Designing a minibinder against an AraC family transcriptional regulator

The target is an AraC family transcriptional regulator from Pseudomonadota, possibly a single domain of it.

Target sequence: MCPAFQGAAPEGTSFQQTLDTLRESLAYHYLRNTTMSSAEISFLLGFDDSNSFARAFHSWTGKTPHKVRTEIGVSNSESNADTAGV

Starting binder sequence: DSPASRSRKANLFGLMDWAKEQIKKLAKRLAKKHPKKKKVLEAIKNEFYAEIAKIKKEVEANEVDGKLWLEFIQKIANAIPKAVAKMMKAIN

Folding the sequences together gives this model.
């Protein structure tokens, strides 16, 4: 959902800010509800590559795409399969 | 309509153009990988364009306050995954 537009979005809000909010919402949708790779999501959202997508996603959310996927259990990996913190 | 409404409409129009471009690029990429599915992928793209055109007419017909702006963004956000899902199903 895109709740951030309501009170603050019109004042000085650029098209880029609006686009990035939509991209963030779509990124969460695909990470949570599909098995699409980061490369596929990156292409769909208009990024040059998956690293650019990952950097943008981290900038928006403070999380990596991989972290979001492992938190919500969409990946085939079990929660204790990796020894990474968090 | 008000200056704030015109600004919100311009943002929505830009978002619609962006969405159309992403669906176009996806259809092209999938058609390259699945040449036999080119016609059905093009049809799904055109159906998406028609859906966006309907949203655009609704935007044009209204004074767009912040609440309507969010509702229109949600309509655009819902249309994109629907078109993507249809394209993925078509190449299955």
């Amino acid at each position: 959902m895109c709740p951030a537009f309501q009170g603050a979005a019109p004042e000085g809000t650029s098209f880029q800010q609006t686009l990035d909010t939509l991209r963030e919402s779509l990124a969460y949708h695909y990470l949570r509800n599909t098995t699409m790779s980061s490369a596929e999501i990156s292409f769909l959202l208009g990024f040059d590559d998956s690293n650019s997508f990952a950097r943008a996603f981290h900038s928006w959310t403070g999380k990596t795409p991989h972290k979001v996927r492992t938190e919500i259990g969409v990946s085939n990996s079990e929660s204790n399969a990796d020894t990474a913190g968090v | 309509d008000s200056p704030a409404s015109r600004s919100r409409k311009a943002n929505l129009f830009g978002l619609m153009d962006w969405a159309k471009e992403q669906i176009k690029k996806l259809a092209k990429r999938l058609a390259k990988k699945h040449p036999k599915k080119k016609k059905v992928l093009e049809a799904i793209k055109n159906e998406f364009y028609a859906e966006i055109a309907k949203i655009k007419k609704e935007v044009e017909a209204n004074e767009v306050d912040g609440k309507l702006w969010l509702e229109f963004i949600q309509k655009i956000a819902n249309a994109i995954p629907k078109a993507v899902a249809k394209m993925m199903k078509a190449i299955n």

All structures here, and the effect of every change, are inferred from a model's predictions rather than measured.

Round 1. What happens on changing the binder's lysine 25 to phenylalanine and leucine 70 to tryptophan?

Result: Predicted affinity falls sharply. Lys25, in helix 1, only grazes target Phe43, and Leu70, in helix 3, has no stable contact. The model cannot place the variant reliably, so contacts do not explain the loss. The starting sequence remains the working design.

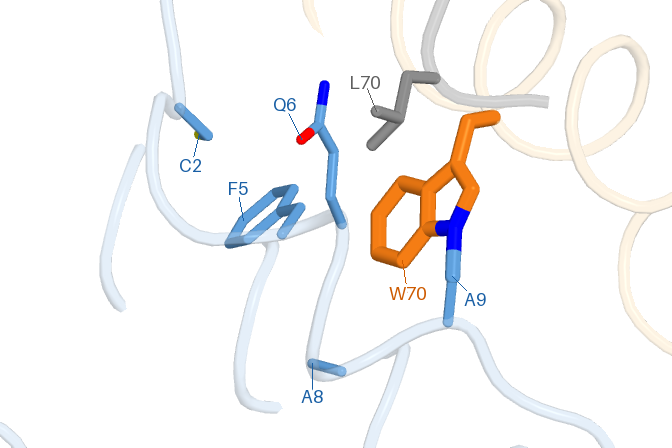
Leucine 70 to tryptophan, with the old side chain gray, the new one orange, and target residues including Phe5, Gln6 and Ala9 blue. Only one of the repeated predictions is pictured each time, with dashes for its possible hydrogen bonds; the description keeps to bonds found in a majority of the models.

Round 2. How does the binder fare with leucine 15 to tyrosine and leucine 70 to phenylalanine?

Result: By the model, it is far less likely to bind, and both changes are dropped. Leu15, in helix 1, rests against target Phe15, Thr18, Leu19 and Leu22. Tyrosine may crowd this patch, but the variant's placement is uncertain and either change could be responsible.

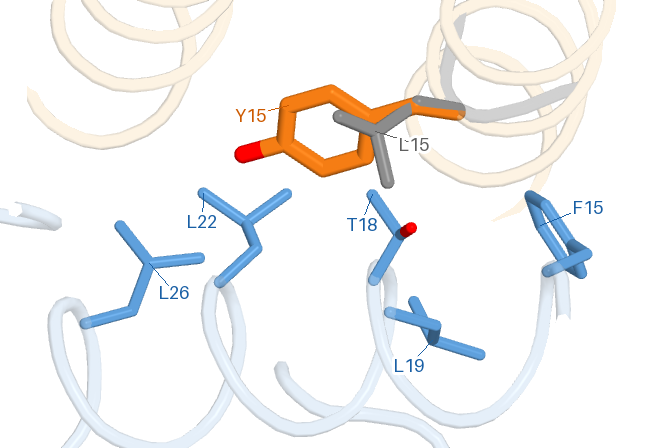
Leucine 15 to tyrosine, overlaid on the earlier pose, with target Phe15, Thr18, Leu19 and Leu22.

Round 3. What about leucine 15 to phenylalanine with alanine 77 to methionine?

Result: Predicted affinity drops steeply, so neither is kept. Binder Ala77, in helix 3, brushes target Leu22 and Leu26, beside the patch under binder Leu15. Both replacements are hydrophobic but larger, which suggests crowding, though no dependable structure emerges to confirm it.

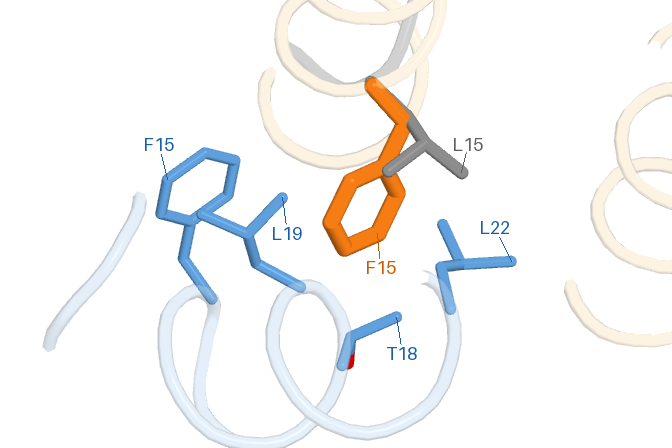
Leucine 15 to phenylalanine, with target Phe15, Thr18, Leu19 and Leu22.

Round 4. What follows from leucine 70 to arginine and glutamine 74 to serine?

Result: Binding becomes less likely in the model, and the working design stands. Neither helix 3 position has a steady contact beforehand. Afterward, Arg70 just reaches target Glu11 and Ser74 still has no partner, so the contacts explain little.

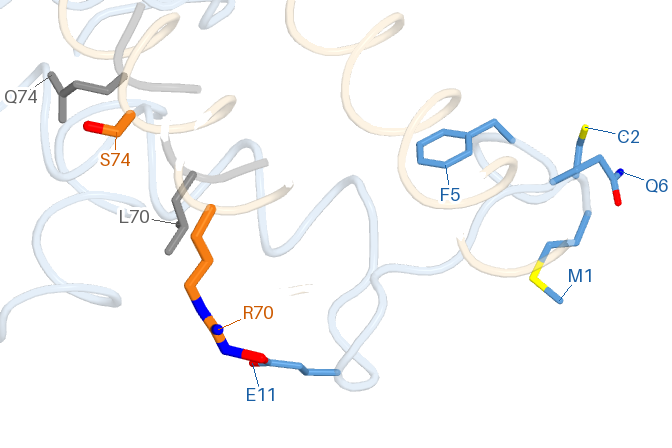
Leucine 70 to arginine and glutamine 74 to serine, with target Phe5, Gln6 and Glu11.

Round 5. How do leucine 15 to serine and glutamine 74 to arginine affect the design?

Result: Predicted affinity falls, and the pair is discarded. Ser15 only skims the patch that leucine covers. Arg74 meets target Phe5, while binder Trp69, Ile76 and Pro81 gain contacts with target Thr21, Leu22 and Tyr30, respectively. A polar hydroxyl on a largely oily patch may outweigh these gains, though arginine could also be at fault.

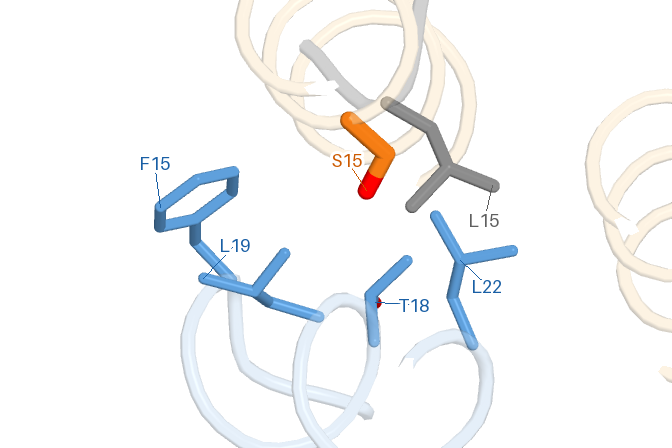
Leucine 15 to serine, with target Phe15, Thr18, Leu19 and Leu22.

Round 6. What comes of leucine 15 to lysine with glutamine 74 to valine?

Result: The model makes binding much less likely, and neither change stays. The variant has no reliable bound arrangement. Lysine would bring a charge among target Phe15, Leu19 and Leu22, a plausible cost that cannot be separated from the effect of valine.

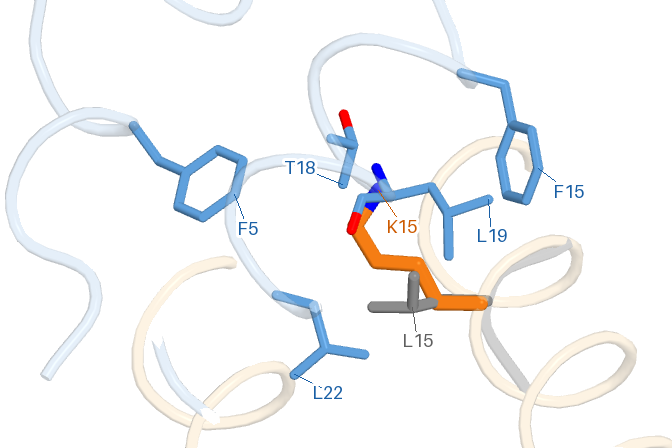
Leucine 15 to lysine, overlaid on the earlier pose, with target Phe15, Thr18, Leu19 and Leu22.

Round 7. What does leucine 70 to glutamate do alone?

Result: Predicted affinity rises, and Glu70 enters the working design. Neither side chain holds a steady contact with the target, so direct packing does not explain the gain. A negative, water-friendly group may suit this position better than an oily one.

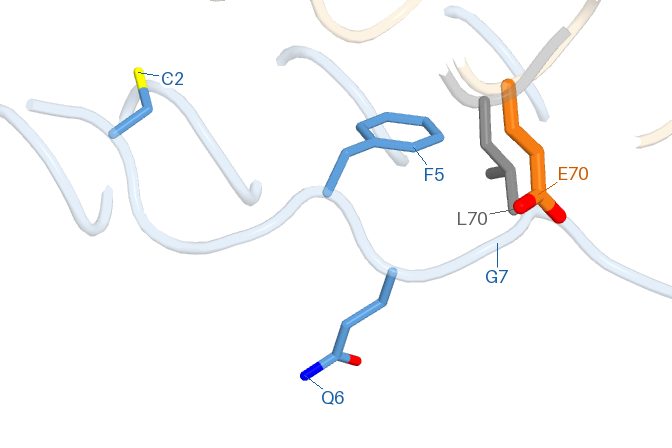
Leucine 70 to glutamate, with target Cys2, Phe5, Gln6 and Gly7.

Round 8. How does the design respond to tryptophan 18 to isoleucine and proline 81 to tryptophan?

Result: A large fall in predicted affinity rules out the pair. Trp18, in helix 1, spans target Leu19, Leu22, Arg23, Leu26 and Leu45, while Pro81, in helix 3, lies against target Leu26 and His29. The variant cannot be placed with confidence. Isoleucine may leave a gap, the new tryptophan may clash, or both.

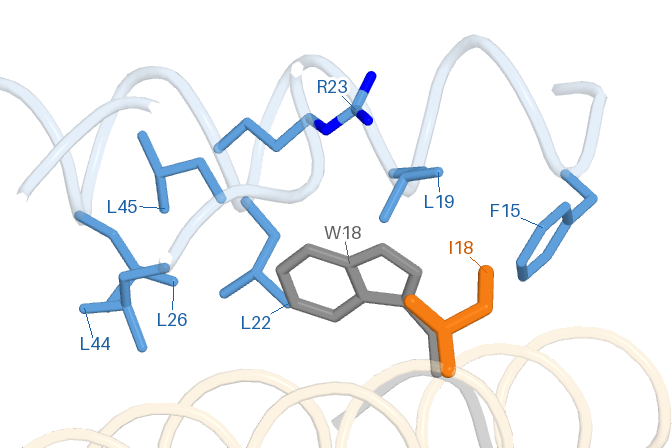
Tryptophan 18 to isoleucine, overlaid on the earlier pose, with target Leu19, Leu22, Arg23, Leu26 and Leu45.

Round 9. What is the effect of asparagine 11 to aspartate with isoleucine 91 to valine?

Result: The design is more likely to bind, by the model, and both changes carry forward. Asn11, in helix 1, hydrogen-bonds to target Thr18. Asp11 gives up that bond but lies against target Ser14, Phe15 and Thr18. Binder Ile73 also gains target Thr18, while binder Trp18 loses target Leu26. Position 91 has no steady contact either way, making aspartate the likelier contributor, though it is not tested alone.

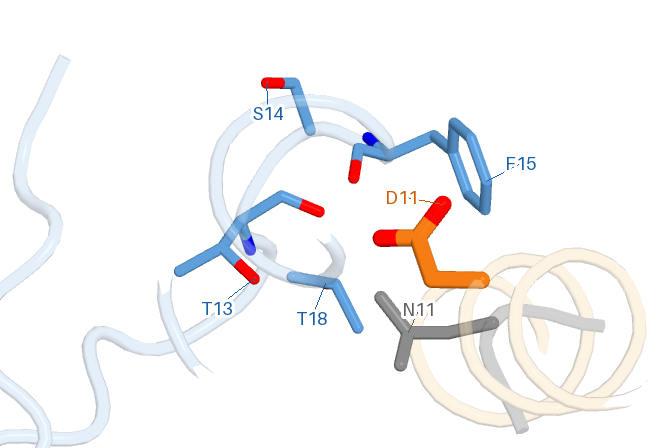
Asparagine 11 to aspartate, with target Thr13, Ser14, Phe15 and Thr18.

Round 10. What happens with isoleucine 76 to arginine and isoleucine 80 to arginine?

Result: Predicted affinity plunges, so both isoleucines stay. In helix 3, Ile76 lightly touches target Leu22 and Ile80 sits against target Leu26. Long, charged side chains probably suit these leucines poorly, although the model offers no trustworthy complex to inspect.

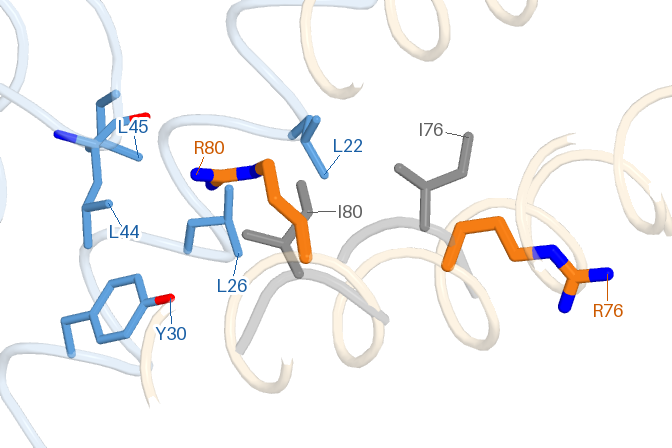
Isoleucine 76 to arginine and isoleucine 80 to arginine, overlaid on the earlier pose, with target Leu22, Leu26 and Tyr30.

Round 11. What about glutamate 70 to glutamine?

Result: Predicted affinity falls, and Glu70 is retained. Neither residue has a lasting target contact. Since glutamine is similar in size but neutral, the negative charge itself may matter.

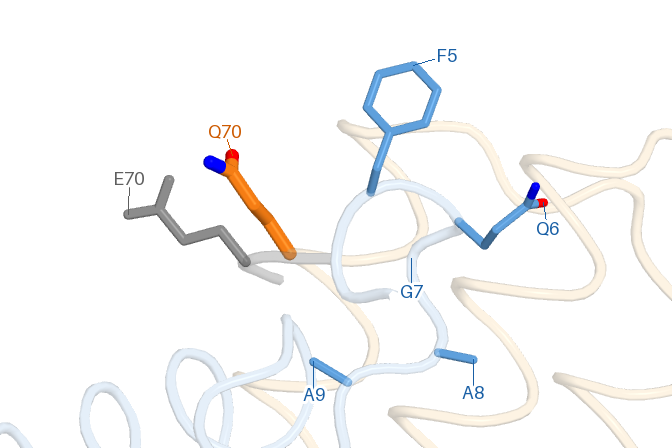
Glutamate 70 to glutamine, with target Phe5 through Ala9.

Round 12. Where do aspartate 11 to serine and glycine 66 to tryptophan lead?

Result: The variant is less likely to bind, by the model, and is set aside. Ser11 still touches target Ser14 and Phe15 and hydrogen-bonds to Thr18. Position 66, in helix 3, has no stable partner before or after. The cost could lie in the lost charge or the added bulk.

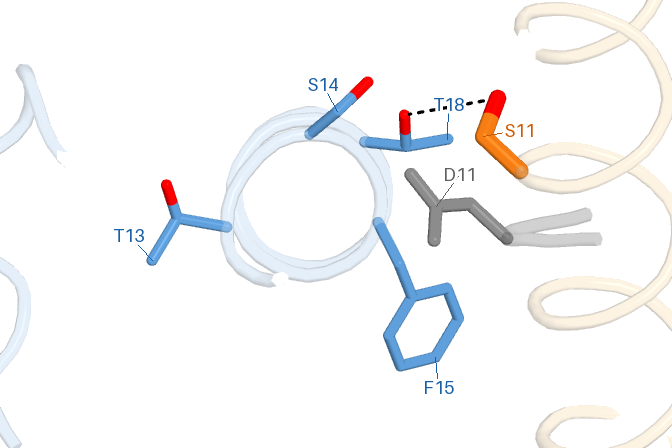
Aspartate 11 to serine, with target Thr13, Ser14, Phe15 and Thr18.

Round 13. How do glutamine 22 to asparagine and arginine 29 to leucine, both in helix 1, fare?

Result: Predicted affinity falls a long way, and neither is adopted. Binder Gln22 skims target Phe43 through Gly46, whereas Asn22 hydrogen-bonds to target Tyr30 and the Leu44 backbone. Position 29 trades target Phe43 for Met36, Glu40 and Leu44. The binder shifts, gaining contacts through Trp18 and Lys25, but its Leu15, Leu26 and Trp69 lose target Leu19, Phe43 and Thr18, respectively. The new bonds apparently fail to repay the disturbed packing.

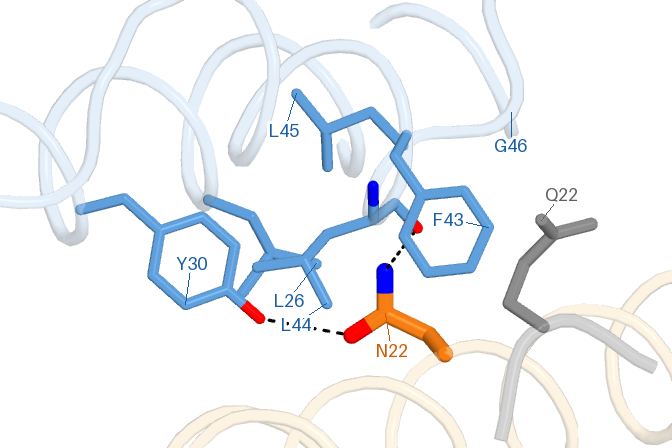
Glutamine 22 to asparagine, with target Tyr30 and Phe43 through Gly46.

Round 14. What does glutamate 70 to isoleucine do?

Result: The model finds binding far less likely, so glutamate stays. Ile70 adds only a glancing contact with target Phe5, which does not explain the loss. The outcome fits a preference for negative charge over hydrophobic bulk here.

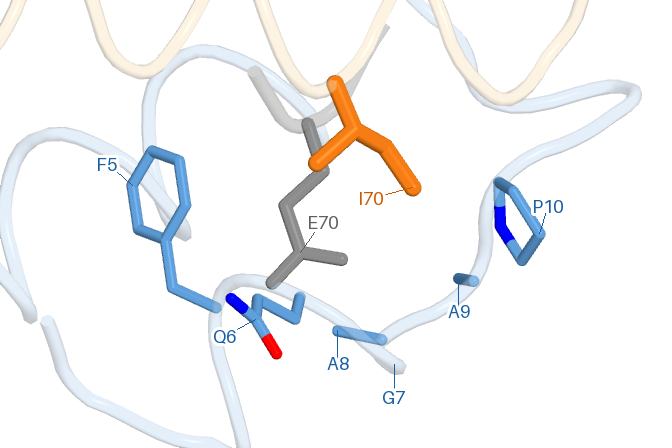
Glutamate 70 to isoleucine, with target Phe5 through Pro10.

Round 15. What follows from tryptophan 18 to glutamine?

Result: Predicted affinity drops sharply, and Trp18 is kept. Its ring covers target Leu19, Leu22, Arg23 and Leu45, and without it the model finds no convincing placement. This lone change shows that the position matters, probably because a smaller, polar side chain cannot cover those leucines.

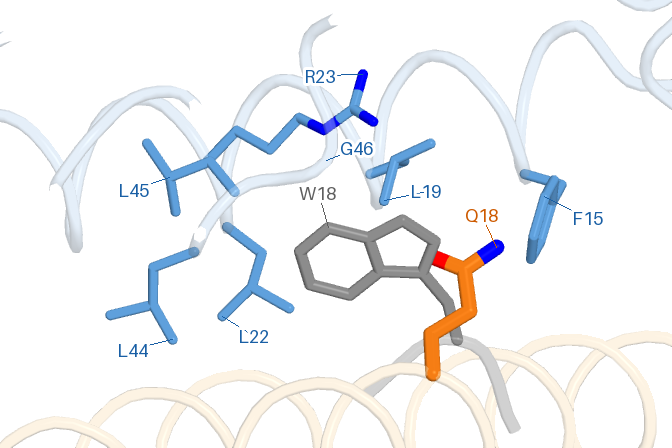
Tryptophan 18 to glutamine, with target Leu19, Leu22, Arg23 and Leu45.

Round 16. How does glycine 14 to aspartate affect the design?

Result: Predicted affinity is essentially unchanged, and the working design keeps Gly14. In helix 1, aspartate turns a faint touch on target Phe15 into a fuller contact, but a carboxylate probably gains little against an aromatic ring.

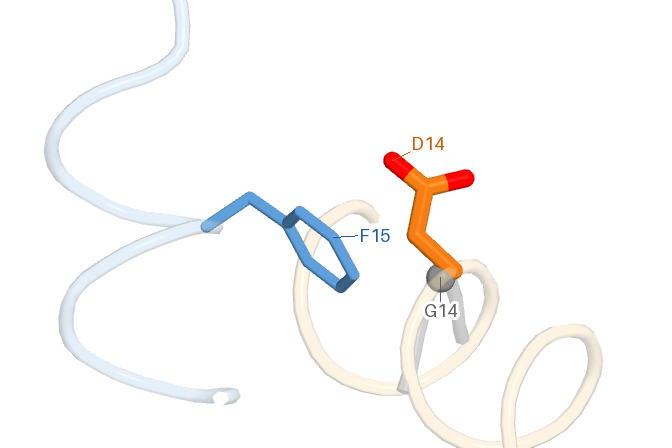
Glycine 14 to aspartate, with target Phe15.

Round 17. What comes of serine 7 to arginine with leucine 15 to alanine?

Result: Predicted affinity rises, and both join the working design. Position 7, in helix 1, has no steady contact in either form. Leu15 presses on target Thr18, Leu19 and Leu22, while Ala15 only brushes target Phe15, Thr18 and Leu22. Binder Trp18 regains target Leu26, however, and binder Ile80 gains target Leu22. A small nonpolar residue may let its neighbors settle closer, though neither change is isolated.

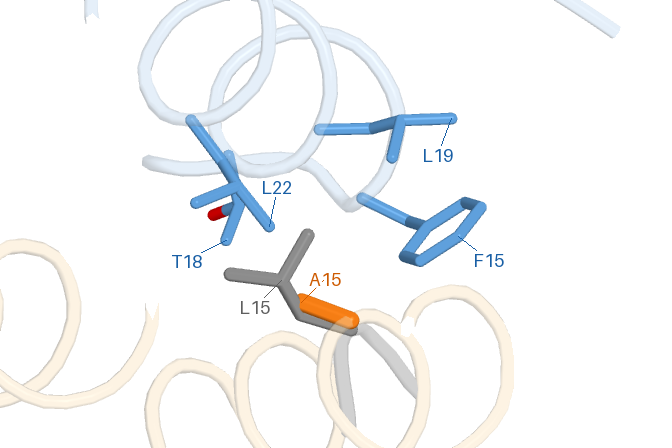
Leucine 15 to alanine, with target Phe15, Thr18, Leu19 and Leu22.

Round 18. What about lysine 25 to alanine with methionine 88 to lysine?

Result: By the model, binding is about as likely as before, and neither is carried forward. Met88, in helix 3, grazes target Met36, whereas Lys88 rests on it and forms a salt bridge with target Glu40. Binder Pro81 also gains target Tyr30. Ala25 loses most of lysine's contact with target Phe43, so the effects may cancel.

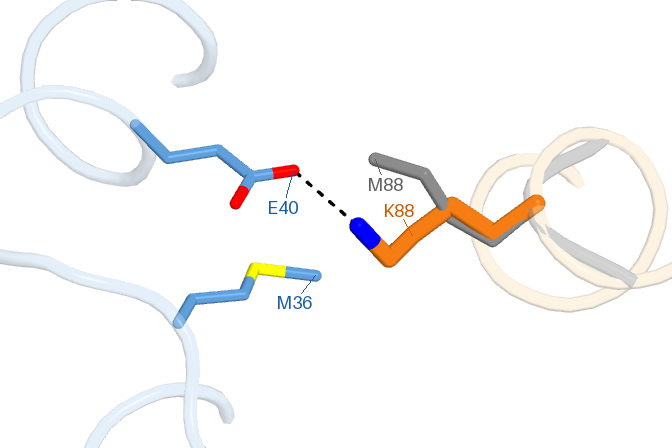
Methionine 88 to lysine, with the old binder overlaid on the new pose, beside target Met36 and Glu40.

Round 19. What happens with aspartate 11 to serine and leucine 12 to glutamine?

Result: Predicted affinity falls steeply, and the working design stands. Asp11 by now hydrogen-bonds to the backbone of target Phe15, while Ser11 bonds to target Thr18 instead. Gln12 loses leucine's light touch on that threonine, and binder Ile73 loses its contact there too. Both Ser11 variants fare poorly, hinting that aspartate matters, but each carries a second change.

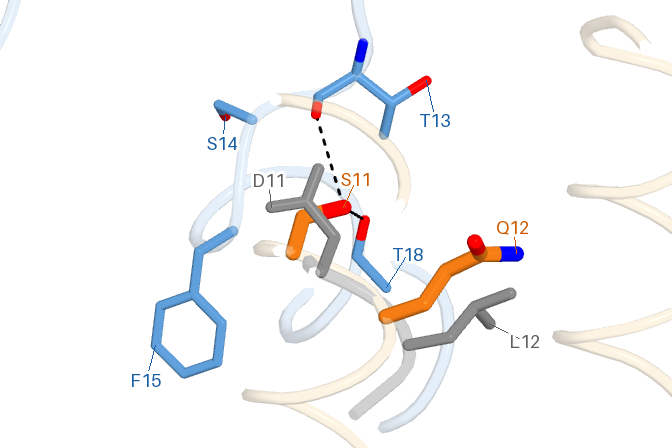
Aspartate 11 to serine and leucine 12 to glutamine, with target Ser14, Phe15 and Thr18.

The best design is the one from round 17, which the model finds far more likely to bind than the start, with a confidently predicted interface. It combines serine 7 to arginine, asparagine 11 to aspartate, leucine 15 to alanine, leucine 70 to glutamate and isoleucine 91 to valine.

Final binder sequence: DSPASRRRKADLFGAMDWAKEQIKKLAKRLAKKHPKKKKVLEAIKNEFYAEIAKIKKEVEANEVDGKLWEEFIQKIANAIPKAVAKMMKAVN

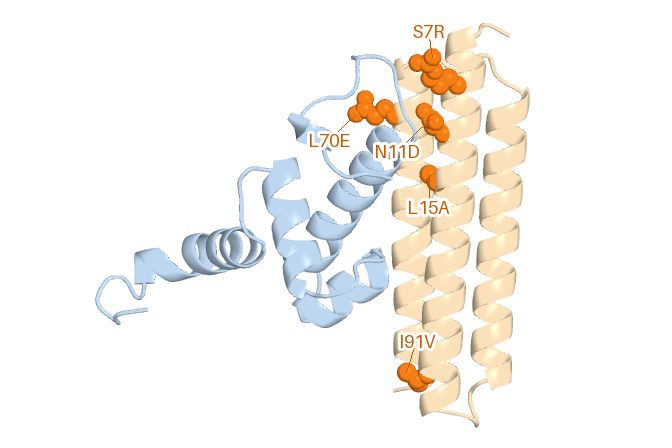
The whole final complex, with the target pale blue, the binder pale orange and side chains that differ from the start as orange spheres.

The predictions favor a binder that covers the target's hydrophobic helical surface. Binder Trp18 supplies a broad ring over target Leu19, Leu22, Leu26 and Leu45. In helix 3, nonpolar Trp69, Ile73, Ile76, Ile80, Pro81 and Val84 follow the target from Thr18 to His29 and across to Leu44, with Trp69 also hydrogen-bonding to Thr18. Binder Lys25, Leu26 and Arg29 gather on target Phe43.

Around this core, the predictions favor glutamate at binder position 70, despite its lack of steady contact. On the weaker evidence of paired changes, they also favor aspartate at 11 and alanine at 15. They argue against replacing Trp18 with something smaller or putting hydrophobic bulk at 70 and, less certainly, against aromatic residues or lysine at 15, arginines at 76 and 80, and new hydrogen bonds that come at the expense of existing packing.